Reading a minibinder interface on a GST N-terminal domain-containing protein

The target is a GST N-terminal domain-containing protein from Rotaria sp. Silwood2, and the sequence shown may be just one domain of it. Its binding site is mostly helical, with adjoining loops, and mixes charged side chains with nonpolar ones.

Target sequence: MATQTSDDIKLRLHYWNCRGRVQSVRYMLEDIAYAHKNVDYKEDFELLEKNTELWPIHKADETISGPFRNLPVLHWNDTHTFGQTLTLGQLLARKFDLYGKLTSSTNDVDLLHSYIDGVVSCAYTDVISSVLTCIWNCVNFADENNLAARLVKKITNDLKALENLLKKS

The binder is a 66-residue minibinder with three helices.

Starting sequence: MREETKKVVKKIRKKGIITFWLESIIAHYEMLLDEDDEIGKKVPPEIKKQLKRGLKILKKLAKKLD

Predicted structure:
């Protein structure tokens, strides 16, 4: 049985050449690469080109677009391919101790990580991703009184949930 | 692009960071509020107002989880 060590970790993020929905994961990857000399993190945009006729081919190729046939994708040591932005953050936070050293009254790490995951899922998936989806998927804010108002209403409710959580914690 | 990302990471590290993952989301909100950012300048003002509210809530949550 081959022994996998943490000595050398090759991380390759594939996403469009823009900050987009993946930028929080990029902050994590840069911190990891700075803090861990055994981590080789790179992003190569040559294969993936904005506004490229090749995307239908790349989307169909799981070695490029991963198991969910979409971006972002994180390649780990050329042996694992992970998709779904939120779960990329969860993976990195678990592996590289980016949940932090929690000093709260709870001693159950699993429950504490679940609270953080809930906050992040709401703040990122429900809020940031909604805004970026509108911008990136050709939602035209030129009809903004209707679309922007509906998005404001949704975000207001999402943020109220986070505010309620703040009161209870 | 990576150089600007690294600058943001240095700022996060200087905060005496407890939960880097949540702080990365906070930094992501700050990017969307940055009027000089390519994406941030496309965000309508009423959405930016909500993001500013969210940013305040998230910073308080980060402090409580500290």
């Amino acid at each position: 049985m081959a022994t996998q060590t943490s000595d050398d970790i090759k991380l390759r993020l594939h996403y469009w050449n823009c900050r987009g929905r993946v930028q929080s994961v990029r902050y994590m990857l840069e911190d990891i690469a700075y803090a861990h000399k055994n981590v080789d993190y790179k992003e190569d945009f040559e294969l993936l080109e904005k506004n490229t006729e090749l995307w239908p081919i790349h989307k169909a190729d799981e070695t490029i677009s991963g198991p969910f046939r979409n971006l972002p994708v994180l390649h780990w040591n050329d042996t694992h391919t992970f998709g779904q932005t939120l779960t990329l953050g969860q993976l990195l936070a678990r592996k590289f101790d980016l949940y932090g050293k929690l000093t709260s009254s709870t001693n159950d790490v699993d429950l504490l990580h679940s609270y953080i995951d809930g906050v992040v899922s709401c703040a990122y998936t429900d809020v940031i991703s909604s805004v970026l989806t509108c911008i990136w998927n050709c939602v035209n804010f030129a009809d903004e009184n209707n679309l922007a108002a509906r998005l404001v209403k949704k975000i207001t409710n999402d943020l109220k949930a986070l505010e309620n959580l703040l009161k209870k914690s | 692009m990576r150089e600007e990302t690294k600058k943001v990471v240095k700022k996060i590290r200087k905060k005496g960071i407890i939960t880097f993952w949540l702080e990365s989301i906070i930094a992501h909100y700050e990017m969307l509020l940055d009027e000089d950012d390519e994406i941030g300048k496309k965000v309508p003002p009423e959405i930016k107002k909500q993001l500013k509210r969210g940013l305040k809530i998230l910073k308080k949550l980060a402090k409580k989880l500290d």

However plausible they look, all the structures and binding effects here are computed, not measured. Each design changes the incumbent, the best binder so far, and is compared with it. Changes are always written as binder positions.

How does M1S+L61F fare against the incumbent?

Prediction: About equally, so the starting binder stays. In the third helix, Phe61 keeps leucine's contacts with target Val119, Leu162 and Leu166 and also reaches Tyr115 and Leu165. At the binder's tip, Ser1 loses methionine's contact with target Arg19. A gain and a loss may be cancelling.

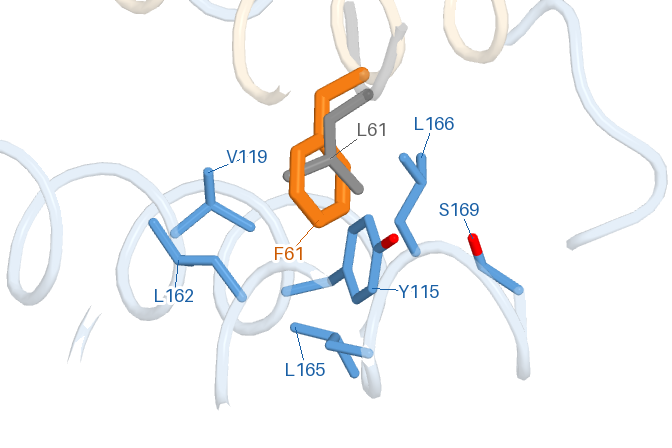
L61F beside target Tyr115, Val119, Leu162, Leu165 and Leu166, with the old side chain gray, the new one orange and target residues blue. The close-ups each come from a single predicted structure, whose polar contacts are dashed; only those that persist from model to model count as bonds in the text.

Is M1R+Y29H+E46D an upgrade for binding?

Prediction: No, it's a sideways move. In the middle helix, His29 preserves tyrosine's hydrogen bond to the backbone of target Ala123 and still lies against Val127 and Ile128, which may explain the tolerance. Arg1 brings a like charge near target Arg19, and the shorter Asp46 only grazes target Val152.

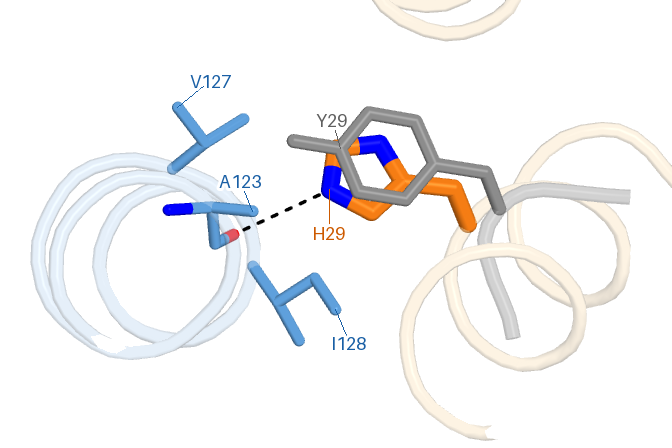
Y29H with target Ala123, Val127 and Ile128.

Does T5R+W21R+H28Y damage the interface?

Prediction: Yes, binding likely suffers. Binder Trp21 fills a largely nonpolar pocket lined by target Met28, Leu86, Ala93, Tyr99 and Val120. Arginine puts a positive charge there, a possible cost, and loses the Tyr99 contact. Arg5 forms salt bridges to target Glu30 and Glu43 but sits near the like-charged Arg26, while Tyr28 drops histidine's hydrogen bond to the target's Ser24 backbone.

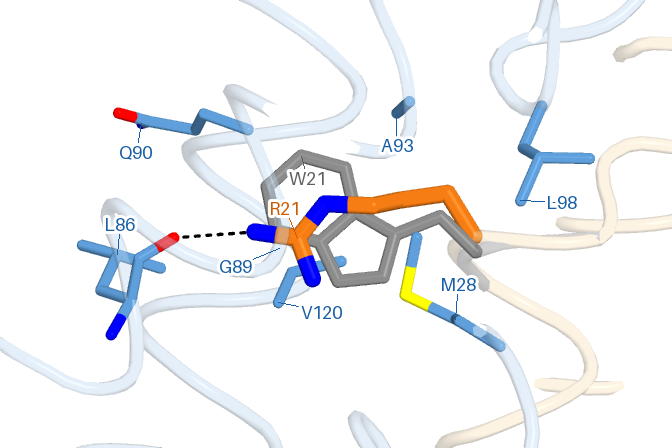
W21R among target Met28, Leu86, Ala93 and Val120.

Does V9N+I18S+A27V reduce affinity for the target?

Prediction: Yes, affinity seems to decrease. In the first helix, Val9 rests against target Tyr27, and polar asparagine gives up that contact, a plausible source of the loss. Ser18 keeps the backbone hydrogen bond to target Gly100. Val27 touches target Tyr27 as alanine does, though its branched side chain is less suited to a helix.

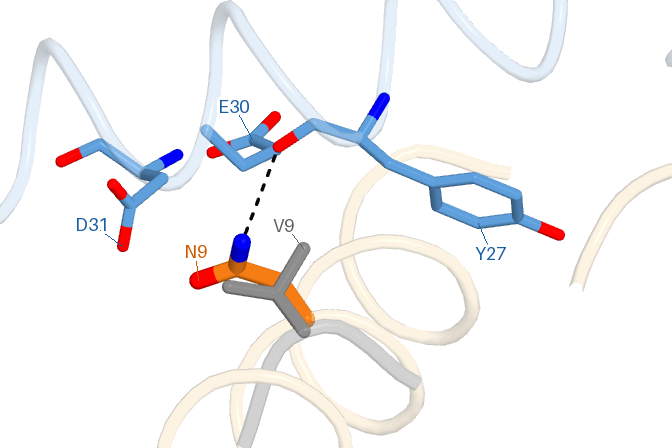
V9N near target Tyr27, Glu30 and Asp31.

What does T19N+W21Y+H28R do to binding?

Prediction: Nothing notable; binding holds steady. Tyr21 keeps an aromatic ring in the pocket and most of tryptophan's neighbours. Asn19 retains threonine's hydrogen bond to the target's Tyr99 backbone but leaves Ile116. Arg28 still bonds to the target's Gly20 backbone while losing Ser24 and Ile128, so histidine's full set of contacts appears dispensable here.

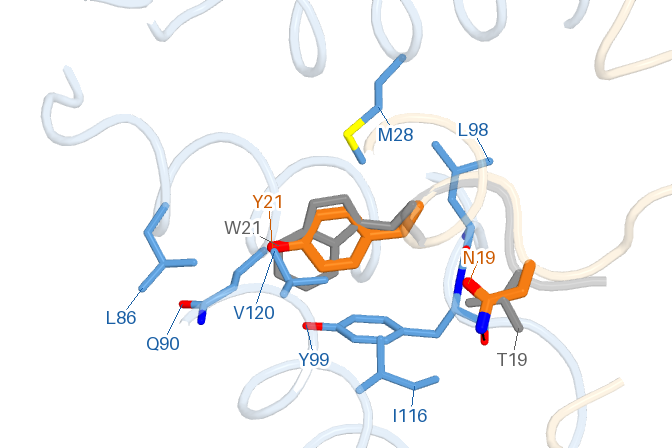
W21Y and T19N with target Met28, Leu86, Tyr99, Ile116 and Val120.

How does T19N+Q50L compare with the incumbent?

Prediction: It fares about equally. In the third helix, Leu50 trades glutamine's hydrogen bond to target Thr156 for contact with Leu159, while staying against Val152 and Ile155. Leucine suits that greasy surface, but brings no net benefit alongside Asn19, which again loses target Ile116.

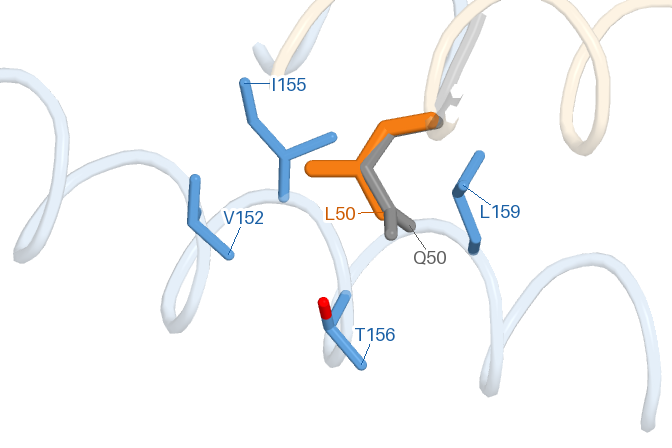
Q50L against target Val152, Ile155, Thr156 and Leu159.

Would M1L+L32R+E46K be an upgrade?

Prediction: No, it amounts to a sideways step. Leu1 keeps methionine's contact with target Arg19 and adds Cys18. Position 32 moves from target Ile128 to Ile135, and Lys46 leaves Val152, only brushing Asn146 and Ala149. The binder also shifts on the target, so these differences are hard to assign to individual changes.

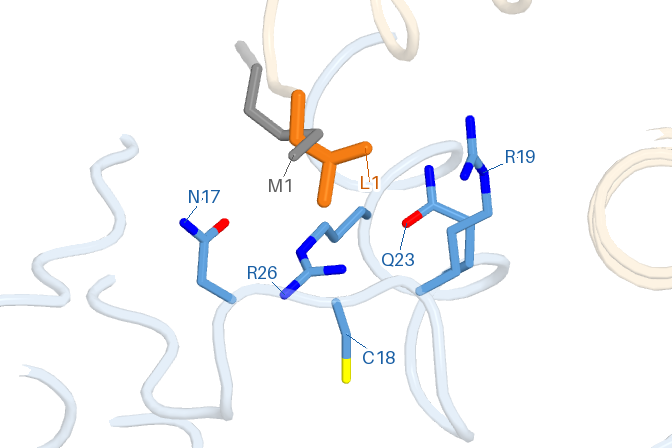
M1L beside target Asn17, Cys18 and Arg19.

Can you tell whether W21K+L22F+L61F harms the interface?

Prediction: It does, and binding likely suffers. Lys21 forms a salt bridge with target Asp117 but abandons Leu86, Gly89 and Ala93. Phe22 reaches target Ile116, Val119 and Val120 where leucine makes little contact, and Phe61 adds target Leu165. As with arginine, a positive charge in the pocket is a suspect, though crowding by Phe22 could also contribute.

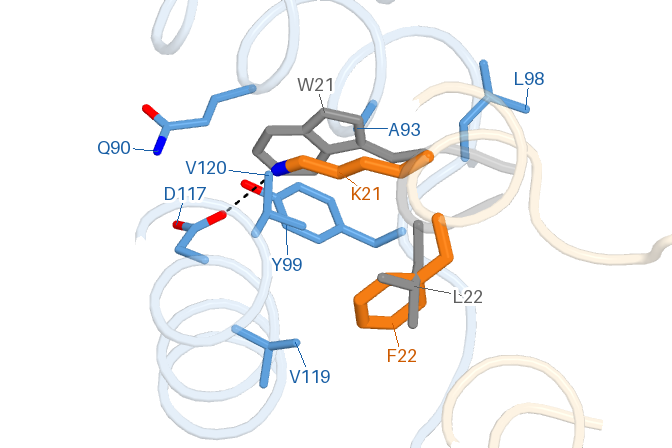
W21K and L22F with target Ala93, Tyr99, Asp117, Val119 and Val120.

Does T19V+W21D+L61I lower the binder's affinity?

Prediction: No, affinity seems steady. Asp21 loses much of tryptophan's packing and sits near the like-charged target Asp117, although its backbone still bonds to Leu98. Val19 cannot make threonine's hydrogen bond to target Tyr99, and Ile61 loses target Leu162. The contacts do not explain this tolerance, which warns against calling Trp21 essential.

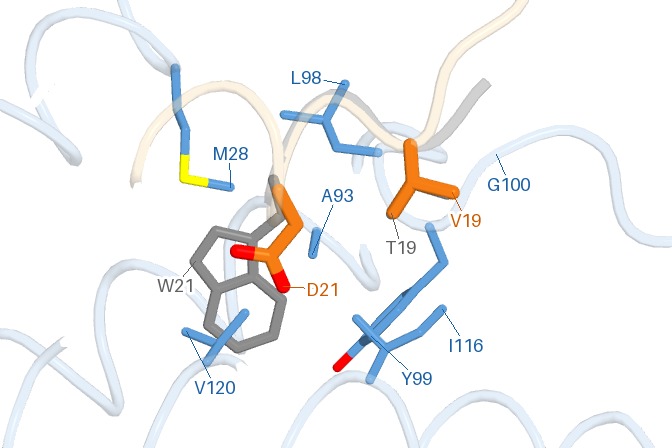
W21D and T19V with target Met28, Ala93, Leu98, Tyr99 and Ile116.

What effect does L32I+L58I have on binding?

Prediction: Nothing of note. Ile32 keeps leucine's contact with target Ile128 and adds Leu132, while Ile58 meets target Ala123 just as leucine does. Both changes preserve size and nonpolar character, which is probably why little happens.

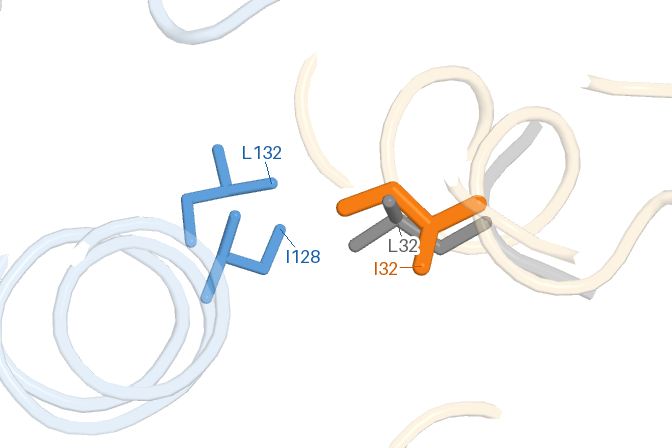
L32I next to target Ile128 and Leu132.

How does the R2N+R13Q+L61A design fare?

Prediction: It fares far worse. The first helix loses its salt bridges from Arg2 to target Glu30 and from Arg13 to target Asp31, with Gln13 keeping just a hydrogen bond. The small Ala61 touches target Leu166 but no longer reaches Val119 or Leu162. Charge pairing and nonpolar packing weaken together, and either could drive the drop.

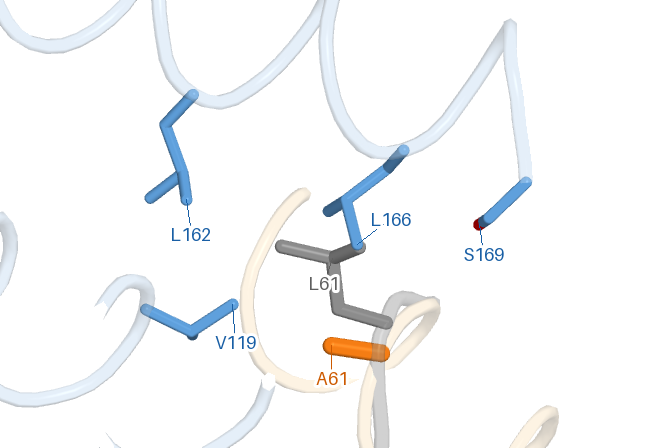
L61A with target Val119, Leu162 and Leu166.

Is K6Y+S24K+I25S an upgrade over the incumbent?

Prediction: No, it's a large downgrade. Binder Ser24 sits snugly against target Ser24 and Tyr27, whereas the long lysine reaches toward Leu86 and Tyr124 instead. Ser25 loses isoleucine's packing on target Val120 and Tyr124, and Tyr6 loses lysine's contact with target Glu30. Binder Phe20 also leaves target Tyr27 and Asp31, suggesting that the middle helix no longer seats well.

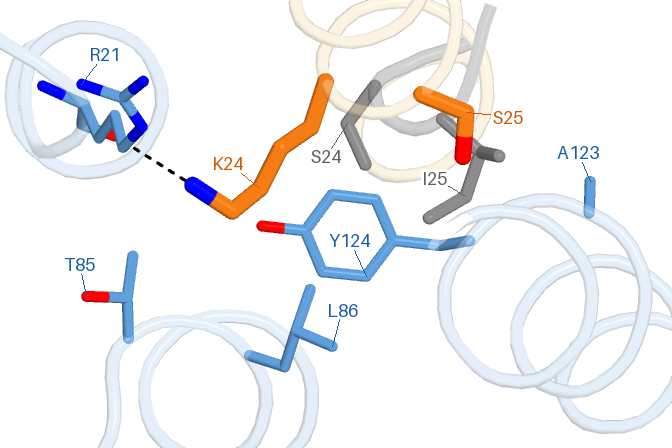
S24K and I25S near target Leu86, Ala123 and Tyr124, with the old binder laid onto the new pose.

Does I18K+I39E damage the interface?

Prediction: No, it likely benefits binding, and this design becomes the incumbent. Both changes put charges in binder loops. Lys18 loses the backbone hydrogen bond to target Gly100, while Glu39 settles against target Trp136, which isoleucine only skims. Elsewhere, binder Val43 and Leu51 gain contacts with target Ile135 and Val131, respectively. Replacing underused greasy side chains may help, but the contacts offer no clear explanation.

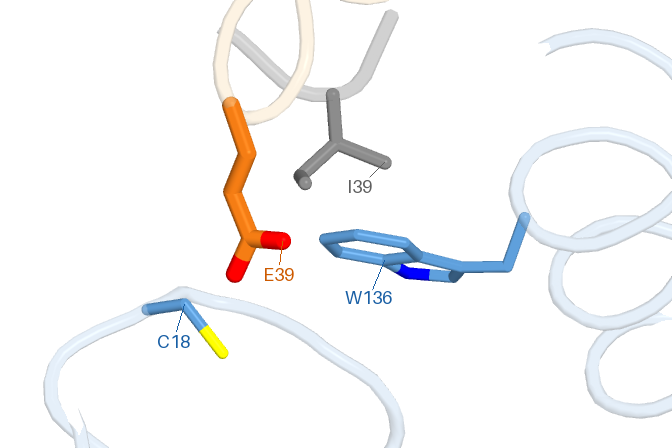
I39E near target Cys18 and Trp136, with the old binder laid onto the new pose.

Does S24N+I25M+E38Y reduce affinity?

Prediction: Yes, affinity appears to fall, so the I18K+I39E design stays. Asn24 and Met25 keep their predecessors' target neighbours, and Tyr38 adds target Leu132 and Ile135. However, Tyr38 removes a negative charge beside target Arg19, and binder His28 loses its hydrogen bond to the target's Ser24 backbone. The lost charge or extra bulk at position 24 may outweigh the added packing.

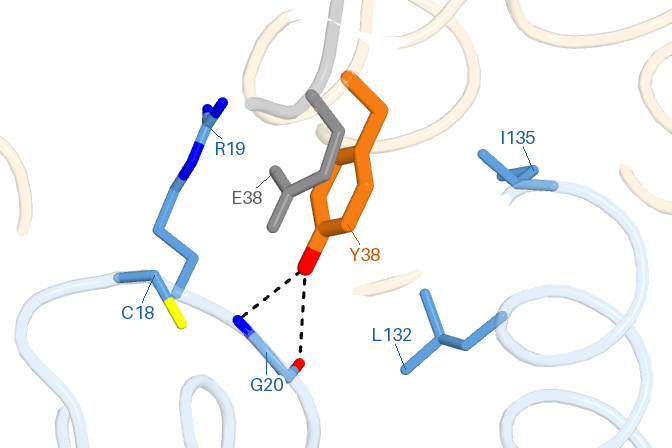
E38Y among target Arg19, Gly20, Leu132 and Ile135.

What does E35K+I47K+K64R do to binding?

Prediction: It weakens binding sharply. Ile47, early in the third helix, rests on target Val131 and Cys134, a nonpolar patch that lysine abandons. Arg64 gives up lysine's hydrogen bond to the target's Leu166 backbone and approaches the positive Lys167. Lys35, in a loop, makes little more contact than glutamate. The whole binder shifts and its Arg13 loses the salt bridge to target Asp31, so the damage seems to spread beyond the changed sites.

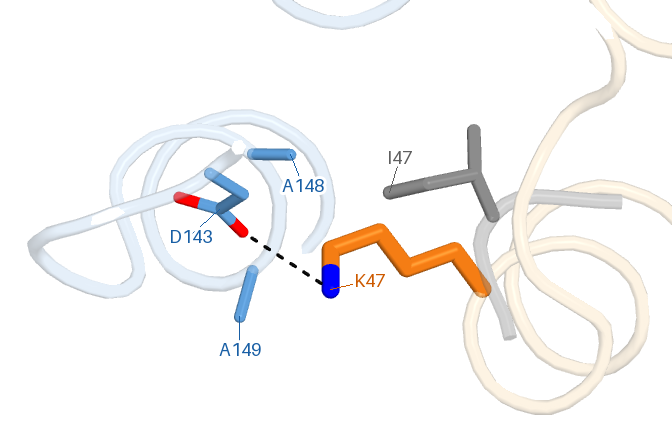
I47K near target Asp143, Ala148 and Ala149, with the old binder laid onto the new pose.

How does K6R+Q50L+L61F fare against the incumbent?

Prediction: It fares better and becomes the new incumbent. Arg6 turns lysine's simple contact with target Glu30 into a salt bridge. Leu50 gives up the hydrogen bond to target Thr156 but spans Val152, Ile155 and Leu159, and Phe61 extends from target Val119 and Leu166 to Tyr115, Leu162 and Leu165. Neither Q50L nor L61F brought a gain in its earlier combinations, so the benefit may depend on Arg6, on their pairing or on the altered loops.

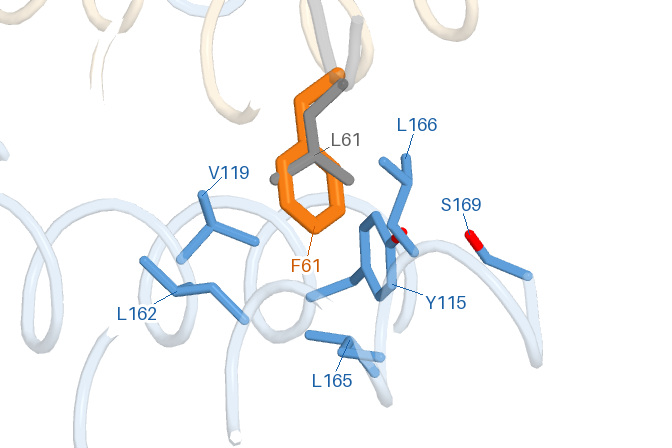
L61F among target Tyr115, Val119, Leu162, Leu165 and Leu166.

Is R6N+E39Q+F61K an upgrade for binding?

Prediction: No, it's a steep downgrade. Asn6 reduces the salt bridge with target Glu30 to a hydrogen bond. In the incumbent, Glu39 now bonds to the backbone of target Arg19 and Gly20, and glutamine loses those bonds. Lys61 keeps target Leu166 and bonds to Ser169 but vacates the rest of the nonpolar patch. All three changes plausibly contribute.

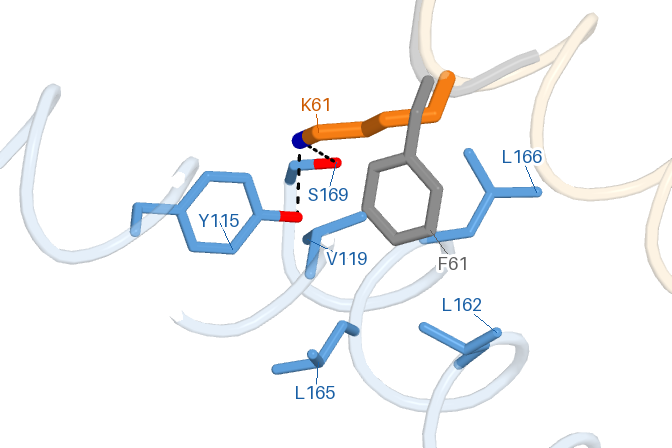
F61K with target Tyr115, Val119, Leu162, Leu166 and Ser169.

Would R13V+A27V+E46R damage the interface?

Prediction: Yes, binding likely suffers badly. Val13 loses arginine's salt bridge to target Asp31 and its packing on Tyr34. Val27 still touches target Tyr27 and Arg46 leans on target Val152, but binder His28 loses its hydrogen bonds to the target backbone. Both designs that replace Arg13 fall steeply, which points to that residue, although A27V also appears only in designs that lose ground.

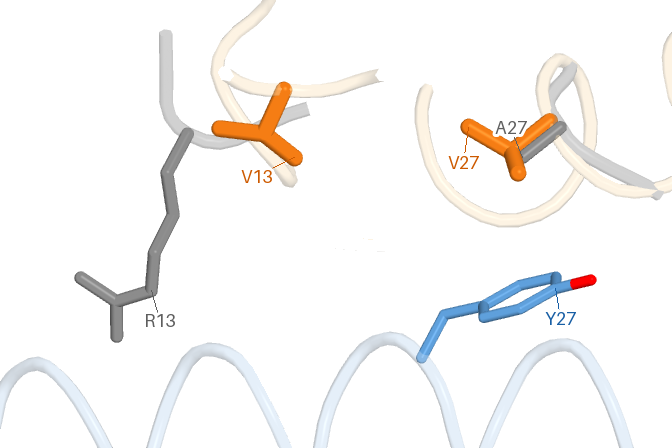
R13V and A27V with target Tyr27, the old binder laid onto the new pose.

The best design overall carries K6R+I18K+I39E+Q50L+L61F. It is predicted to bind better than the starting binder, and its interface is modelled with confidence.

Final sequence: MREETRKVVKKIRKKGIKTFWLESIIAHYEMLLDEDDEEGKKVPPEIKKLLKRGLKILKKFAKKLD

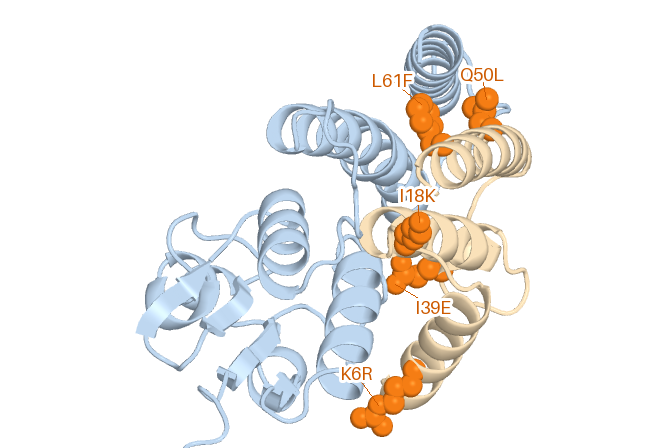
The final complex, with the target pale blue, the binder pale orange and side chains that differ from the start as orange spheres.

What does this target want from a binder? Since changes always come in groups, the lessons are inferences. The predictions favor positive side chains on the first helix, with Arg2 and Arg6 facing target Glu30 and Arg13 facing Asp31, plus nonpolar Val9 against target Tyr27. Near target Arg19 they favor acidic binder residues, such as Asp37, Glu38 and Glu39.

In the middle helix, they favor keeping Ser24 and Ala27 small and Ile25 nonpolar, with Phe20 against target Tyr27 and Met28. Tryptophan or tyrosine fills the pocket at binder position 21, though aspartate is unexpectedly tolerated. Along the third helix, they favor nonpolar side chains: Ile47 and Leu50 on the surface from target Val131 to Leu159, and a large one, Phe61 in the best design, between target Val119 and Leu166.

The predictions argue against removing Arg13, enlarging positions 24 or 27, placing a positive charge at 21, 47 or 61, and shrinking 61 to alanine. Binder positions 1, 19 and 32 appear more forgiving.